User: The target is FAD assembly factor SdhE from Sphingomonadales.

Target sequence: MNDNDSPAHRLARMKFRAWHRGTREADYMIGCFFDTRHAGWDAAALDWFERLLEEDDVDIMAWALGTQPVPAAFEGPEMDAMRRLDYVDIPR

Starting nanobody, numbered sequentially along the chain: EVQLLESGGGEVQPGGSLRLSCAASGFTGTFLFMSWYRQAPGKQREWVSTIAIGGRTNYAESVKGRFTISRDNAKNTLYLQMSSLRAEDTAVYYCAKFGRVTGPGGSYFALYWGQGTLVTVKP

Predicted structure:
Amino acid sequence: MNDNDSPAHRLARMKFRAWHRGTREADYMIGCFFDTRHAGWDAAALDWFERLLEEDDVDIMAWALGTQPVPAAFEGPEMDAMRRLDYVDIPR
Amino acid sequence: EVQLLESGGGEVQPGGSLRLSCAASGFTGTFLFMSWYRQAPGKQREWVSTIAIGGRTNYAESVKGRFTISRDNAKNTLYLQMSSLRAEDTAVYYCAKFGRVTGPGGSYFALYWGQGTLVTVKP
């Protein structure tokens, strides 16, 4: 993976990874979060999210849902926004 | 058939209080989070508050400090305690619940919505 210098290619990979987590609940939580928030992210927030994508979905969801404490490495305004859960949108 | 039914709306004076309830029926499963939304006439539906299964709560800035979201998991009921009500809080309030539902057709995730309950704060 050596051609990720393009911002557009990086965003495309992040979007793909966010929506292909392997369970519907993780796809909807992580994918919807990316889709609704990434346009407002600076470089540090993008780096944060790319690191988050490396974590297990069980842990990510537990942090967002409050069933496990957030690790210090992931604390911050982006995790605070993820915990709001105002961005999940699923077809009726 | 999961159904969400809001109640507790009504007419109140400015500075008054109301407690909204949202009961679920026809549901076997666990909600991951539950939310209140509201919609004033002619406006888009806006998020008010969310409580997640772990107990964490979050609020829109416009209601922070005045509204309290809570739940009773044994009764499968969501609440919104509204205090210090203002005319701009006038709206139809909807509950929403996200979770895994197990039924005759299997198990799936869905976001369920109630029919709404009207809150009117008199000028």

Model: Every structure and outcome here is predicted, and none comes from a measurement.

User: The first trial changes the binder's phenylalanine 33 to isoleucine and phenylalanine 109 to lysine. What happens?

Model: The variant ranks lower than the start, which remains the current lead. Originally, Phe33 in CDR1 rests against the target's Leu85 and Val88, and Phe109 in CDR3 against its Glu25. Lysine could in principle pair with that glutamate, but the model finds no reliable placement for the variant. Losing both aromatic surfaces may outweigh any attraction.

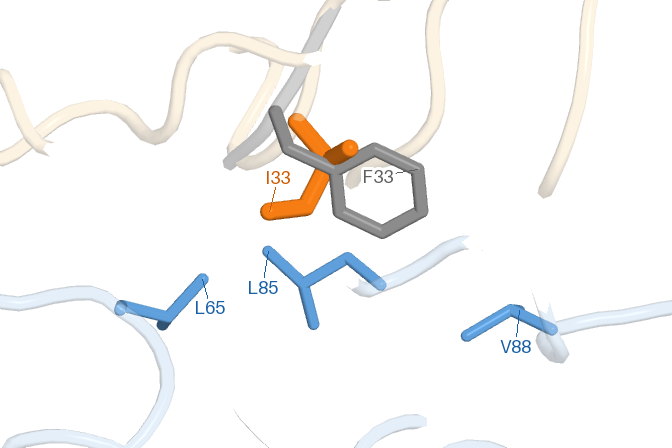
Phenylalanine 33 to isoleucine is overlaid on the earlier pose, with the old side chain gray, the new one orange, and target Leu65, Leu85 and Val88 blue. Here and below, any dashes link polar atoms that lie close in one sampled model; the text counts only contacts that most of the models share.

User: What about threonine 50 to aspartate with arginine 56 to tyrosine, both in CDR2?

Model: The predicted effect is strongly negative. In the current lead, Thr50 touches target Leu85, and Arg56 lies against the similarly charged target Arg83. Tyrosine would remove that repulsion, but aspartate brings a charge beside a hydrophobic leucine, perhaps explaining why no convincing complex emerges.

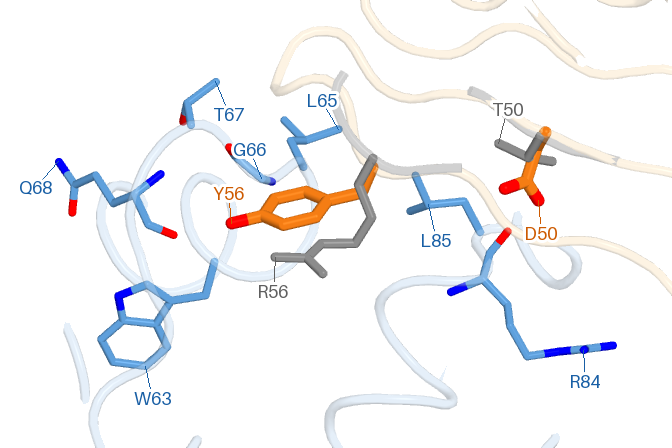
Threonine 50 to aspartate and arginine 56 to tyrosine are overlaid near target Gly66, Arg84 and Leu85.

User: And threonine 50 to valine with glycine 54 to leucine?

Model: This ranks far lower, and its placement is uncertain. Gly54 in CDR2 normally makes a backbone-to-backbone hydrogen bond with target Leu65. Glycine allows backbone angles that leucine resists, so that bond may suffer, while valine removes the hydroxyl at binder position 50.

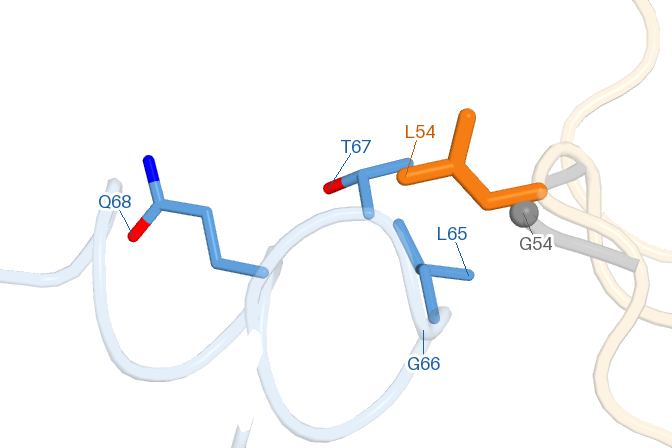
Glycine 54 to leucine is overlaid beside target Leu65, Gly66 and Thr67.

User: How do arginine 56 to leucine and asparagine 58 to proline fare?

Model: They are predicted to strengthen binding greatly, and this variant becomes the current lead. Leu56 keeps the contact with target Arg83, without the opposing positive charge, and also reaches target Gly66. Pro58, like the asparagine before it, lies against target Arg84 and may stiffen CDR2. Binder Leu32 loses its contact with target Leu65. Charge relief and rigidity are both plausible causes, but their contributions cannot be separated.

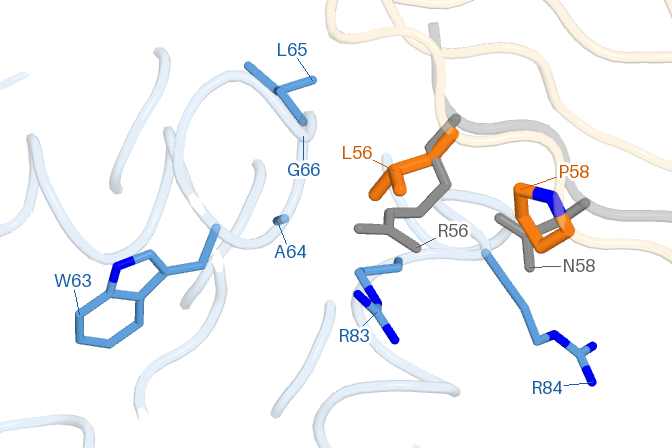
Arginine 56 to leucine and asparagine 58 to proline appear with target Gly66, Arg83 and Arg84.

User: From there, what do threonine 50 to leucine and phenylalanine 98 to arginine do?

Model: They are predicted to be very damaging, leaving no dependable pose. In the current lead, Thr50 touches target Leu85 and hydrogen-bonds to the backbone of target Arg84, which a leucine side chain cannot do. Phe98 in CDR3 meets target Val88 and Ile90, probably poor neighbors for a charged arginine.

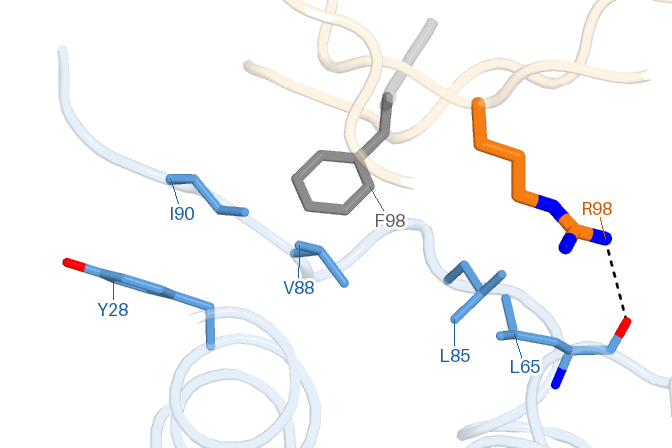
Phenylalanine 98 to arginine is shown near target Tyr28, Val88 and Ile90.

User: What about phenylalanine 33 to leucine with leucine 56 to arginine?

Model: By the model, this variant is much less likely to bind, and its contacts are uncertain. Restoring Arg56 presumably revives the repulsion with target Arg83, while Leu33 offers less surface than phenylalanine to target Leu85 and Val88.

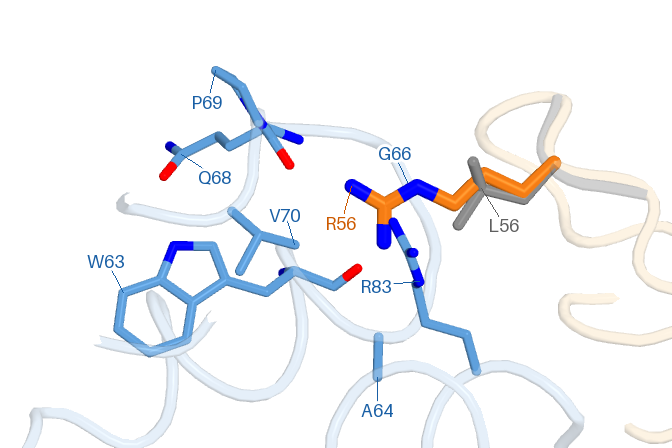
Leucine 56 to arginine is overlaid near target Gly66 and Arg83.

User: Within CDR3, how about phenylalanine 98 to leucine and phenylalanine 109 to tryptophan?

Model: The pair ranks far lower. In the current lead, Phe109 sits among the target's Arg24, Glu25, Tyr28, Val88 and Ile90, with Phe98 also against Val88 and Ile90. The variant cannot be placed reliably. Both replacements are hydrophobic, which suggests that size and shape matter here.

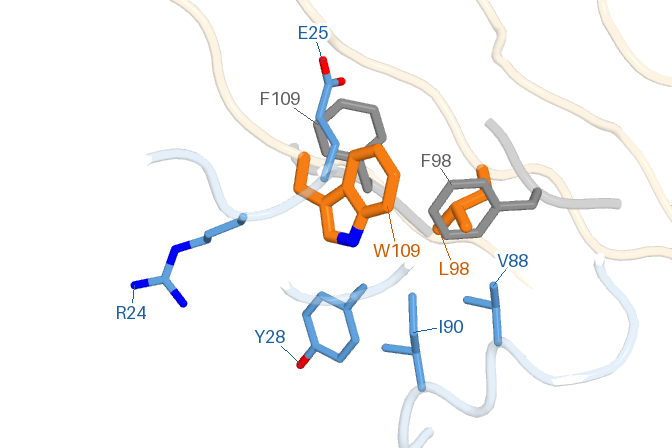
Phenylalanine 98 to leucine and phenylalanine 109 to tryptophan appear with target Glu25, Tyr28, Val88 and Ile90.

User: What comes of phenylalanine 33 to leucine with glycine 54 to glutamine?

Model: These mutations are predicted to weaken binding sharply. With no trustworthy pose, the explanation rests on the old contacts: the ring against target Leu85 and Val88 is gone, and glutamine may distort the backbone that bonds to target Leu65.

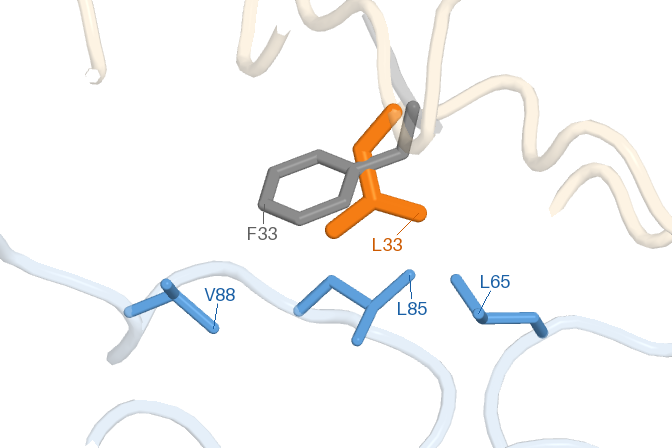
Phenylalanine 33 to leucine is overlaid beside target Leu65, Leu85 and Val88.

User: And phenylalanine 33 to threonine with isoleucine 53 to phenylalanine?

Model: The predicted effect is heavily negative, and the binder's position is unresolved. Small, polar threonine probably covers target Leu85 and Val88 poorly. Ile53 in CDR2 normally leans on target Leu65, where a bulkier ring may not fit.

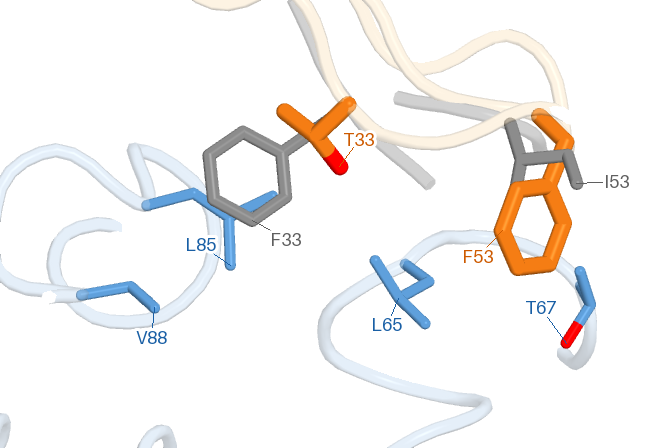
Phenylalanine 33 to threonine and isoleucine 53 to phenylalanine are overlaid near target Leu65, Leu85 and Val88.

User: What happens with alanine 52 to asparagine in CDR2 and leucine 111 to arginine in CDR3?

Model: The variant ranks lower. Asn52 keeps alanine's contact with target Leu65 and adds a hydrogen bond to its backbone. Arg111 forms a salt bridge with target Asp89, where leucine only grazed the surface. Binder Leu32 and Phe33 gain contact with target Leu65, and binder Arg100 with target Glu25, but Phe98 loses target Val88. The contacts do not readily explain the drop, though stripping water from new polar groups may cost more than their bonds return.

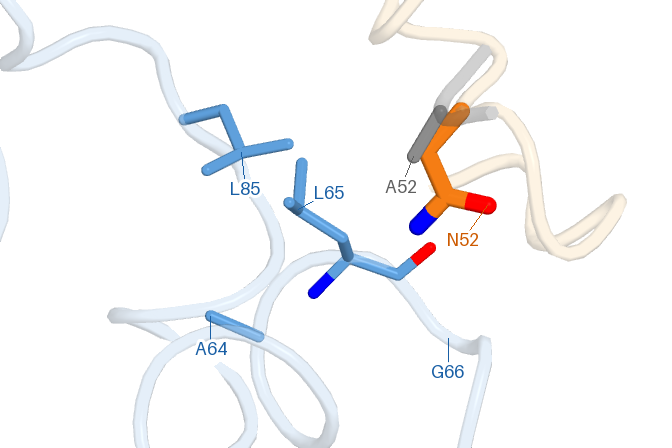
Alanine 52 to asparagine is shown with target Ala64, Leu65 and Gly66.

User: How about phenylalanine 33 to arginine and phenylalanine 98 to serine?

Model: This is predicted to be severely damaging, with no credible docking. Together these rings cover the target's Leu85, Val88 and Ile90, and a charged side chain and a small polar one seem ill suited to that hydrophobic patch.

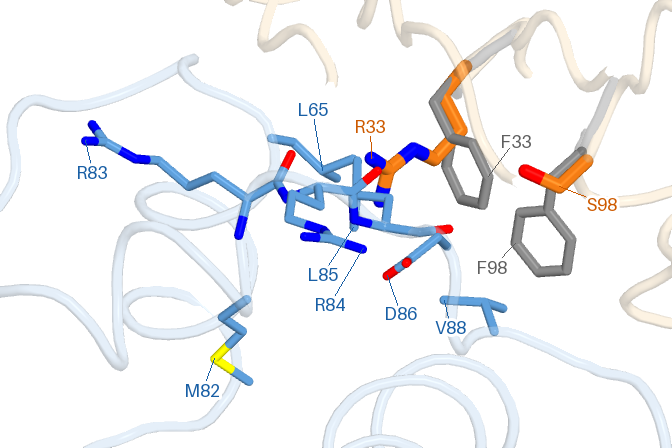
Phenylalanine 33 to arginine and phenylalanine 98 to serine are overlaid near target Leu85, Asp86 and Val88.

User: And alanine 52 to valine with glycine 55 to glutamate?

Model: The model makes this variant far less likely to bind. In the current lead, Ala52 sits against target Leu65, which Gly55 only brushes. The new arrangement is uncertain, but added bulk or lost glycine flexibility could disturb this part of CDR2.

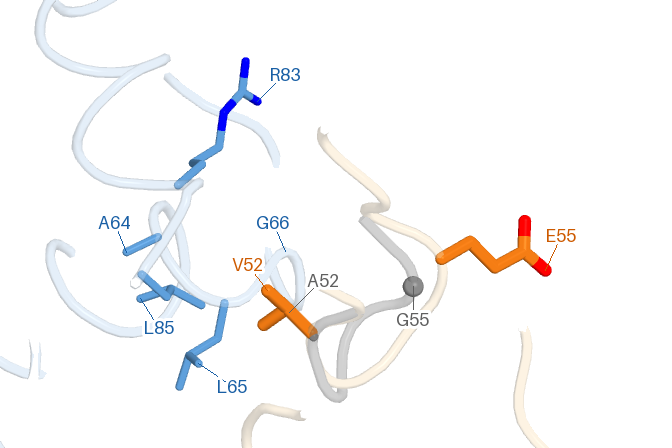
Alanine 52 to valine and glycine 55 to glutamate are overlaid near target Leu65, Gly66 and Arg83.

User: What do alanine 110 to threonine and leucine 111 to valine do in CDR3?

Model: They are predicted to be advantageous, and both join Leu56 and Pro58 in the current lead. Thr110, like alanine, only skims target Ile90, but Val111 settles against it, where leucine made a glancing contact. Elsewhere, binder Leu32 and Leu56 gain contact with target Leu65, and Arg100 forms a salt bridge with target Glu25. The shorter valine may let the binder seat better, although either mutation could be responsible.

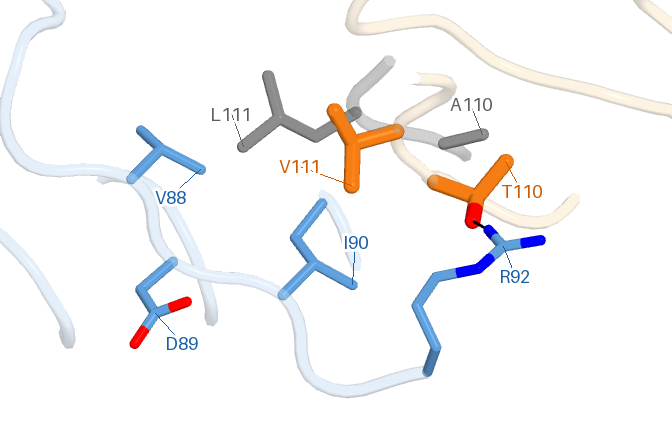
Alanine 110 to threonine and leucine 111 to valine appear with target Val88, Asp89 and Ile90.

User: On that design, what about glycine 54 to tyrosine and proline 58 to lysine?

Model: The result ranks far lower and lacks a reliable pose. Tyrosine may strain the backbone that bonds to target Leu65, while lysine replaces a rigid ring against target Arg84 with a flexible chain of like charge.

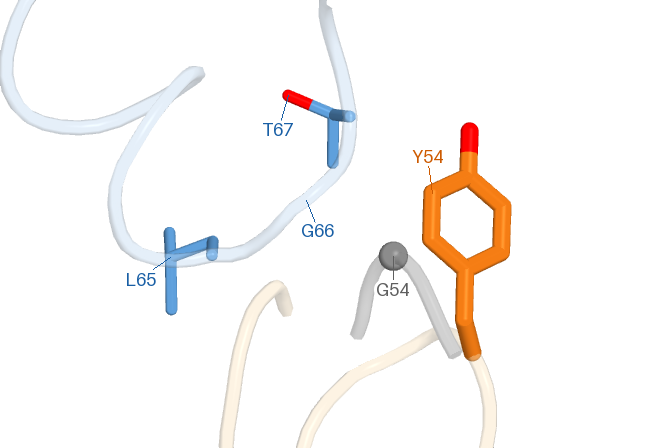
Glycine 54 to tyrosine is shown beside target Leu65, Gly66 and Thr67.

User: How do phenylalanine 33 to isoleucine and leucine 56 to asparagine compare?

Model: Binding is predicted to weaken greatly, and the new contacts are unclear. Leu56 in the current lead touches target Leu65, Gly66 and Arg83, a spot that polar asparagine may fill poorly. Isoleucine probably cannot match the flat ring against target Leu85 and Val88.

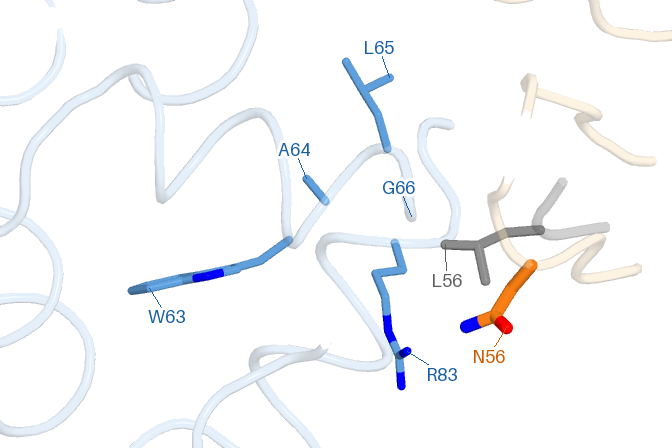
Leucine 56 to asparagine is overlaid near target Leu65, Gly66 and Arg83.

User: What about leucine 56 to glutamate with phenylalanine 109 to histidine?

Model: The predicted effect is strongly negative. Glutamate might attract target Arg83, yet no dependable complex appears. It may sacrifice leucine's nonpolar packing, while the smaller, more polar histidine may suit target Tyr28, Val88 and Ile90 less well than phenylalanine.

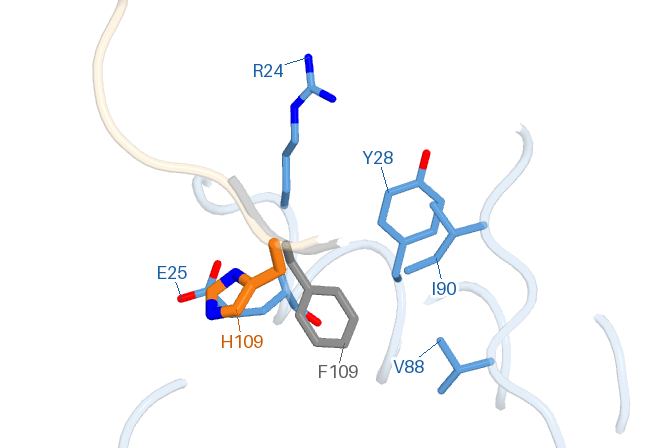
Phenylalanine 109 to histidine is overlaid among target Arg24, Glu25, Tyr28, Val88 and Ile90.

User: And tyrosine 59 to methionine with phenylalanine 109 to tyrosine?

Model: This trial ranks far below the current lead, with no clear placement. Tyr59 in CDR2 hardly reaches target Arg84, whereas Phe109 is surrounded by target residues. That site may lack room for even a hydroxyl, but losing Tyr59 could also unsettle the binder itself.

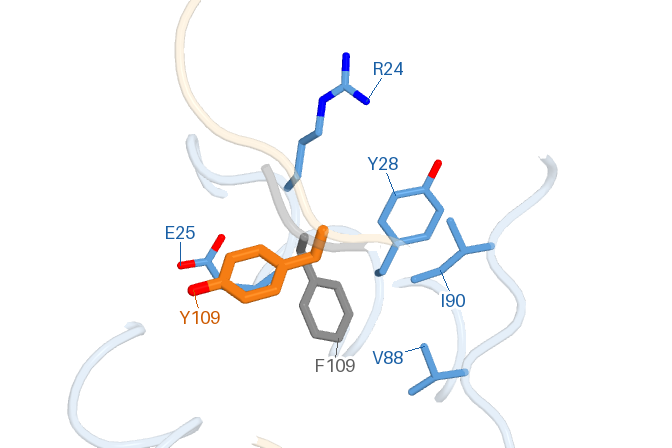
Phenylalanine 109 to tyrosine is overlaid among target Arg24, Glu25, Tyr28, Val88 and Ile90.

User: What happens with tyrosine 108 to aspartate and valine 111 to tryptophan in CDR3?

Model: They are predicted to be highly damaging. Asp108 keeps tyrosine's contact with target Arg24 and adds a salt bridge, while Trp111 reaches target Val88 as well as Ile90. Binder Phe98 gains target Tyr28, and binder Trp113 and Gly114 engage target Arg92. However, Phe109 loses target Arg24, Tyr28 and Ile90, suggesting that the added contacts do not compensate for displacing this ring.

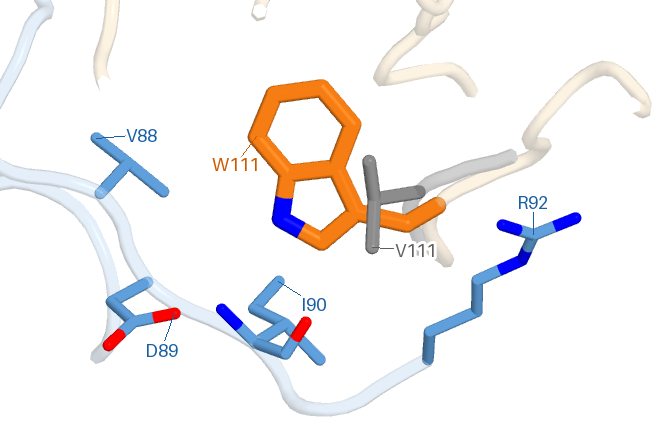
Valine 111 to tryptophan appears with target Val88, Ile90 and Arg92.

User: Which design ranks highest overall?

Model: It carries arginine 56 to leucine, asparagine 58 to proline, alanine 110 to threonine and leucine 111 to valine. It ranks far above the start, and its interface is predicted with confidence.

Its sequence: EVQLLESGGGEVQPGGSLRLSCAASGFTGTFLFMSWYRQAPGKQREWVSTIAIGGLTPYAESVKGRFTISRDNAKNTLYLQMSSLRAEDTAVYYCAKFGRVTGPGGSYFTVYWGQGTLVTVKP

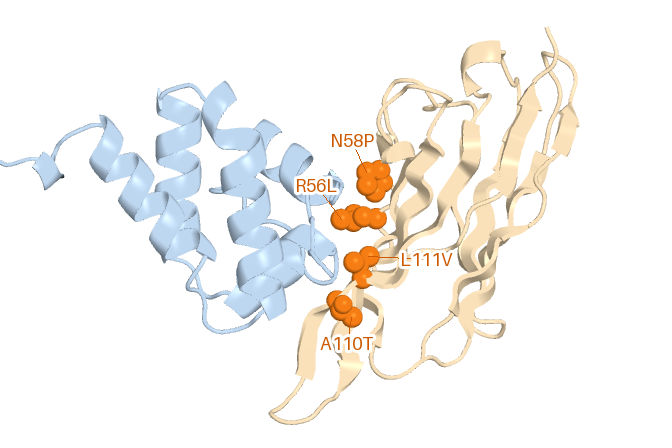
The whole complex shows the target in pale blue and the binder in pale orange, with side chains that differ from the start as orange spheres.

User: What does this target want from a binder?

Model: The predictions favor closely fitted hydrophobic contacts, although paired mutations make each positional preference an inference. Binder Phe33, Phe98 and Phe109 cover the target's Leu85, Val88 and Ile90, with Phe109 also reaching its Arg24, Glu25 and Tyr28. Every variant replacing one of these rings ranks lower, even with another aromatic residue.

In CDR2, the predictions favor small Ala52, hydrophobic Ile53 and Gly54 around target Leu65, with Thr50 bonding to the backbone of target Arg84. Uncharged Leu56 and Pro58 suit the target's Arg83 and Arg84. In CDR3, they favor compact Val111, alongside Thr110, against target Ile90, while retaining Arg100 by target Glu25 and Tyr108 by target Arg24.

They argue against charges on the hydrophobic patch, positive residues beside target Arg83 and Arg84, and bulky replacements for binder Gly54. Extra salt bridges appear not to be worth having when the phenylalanines lose contacts in exchange.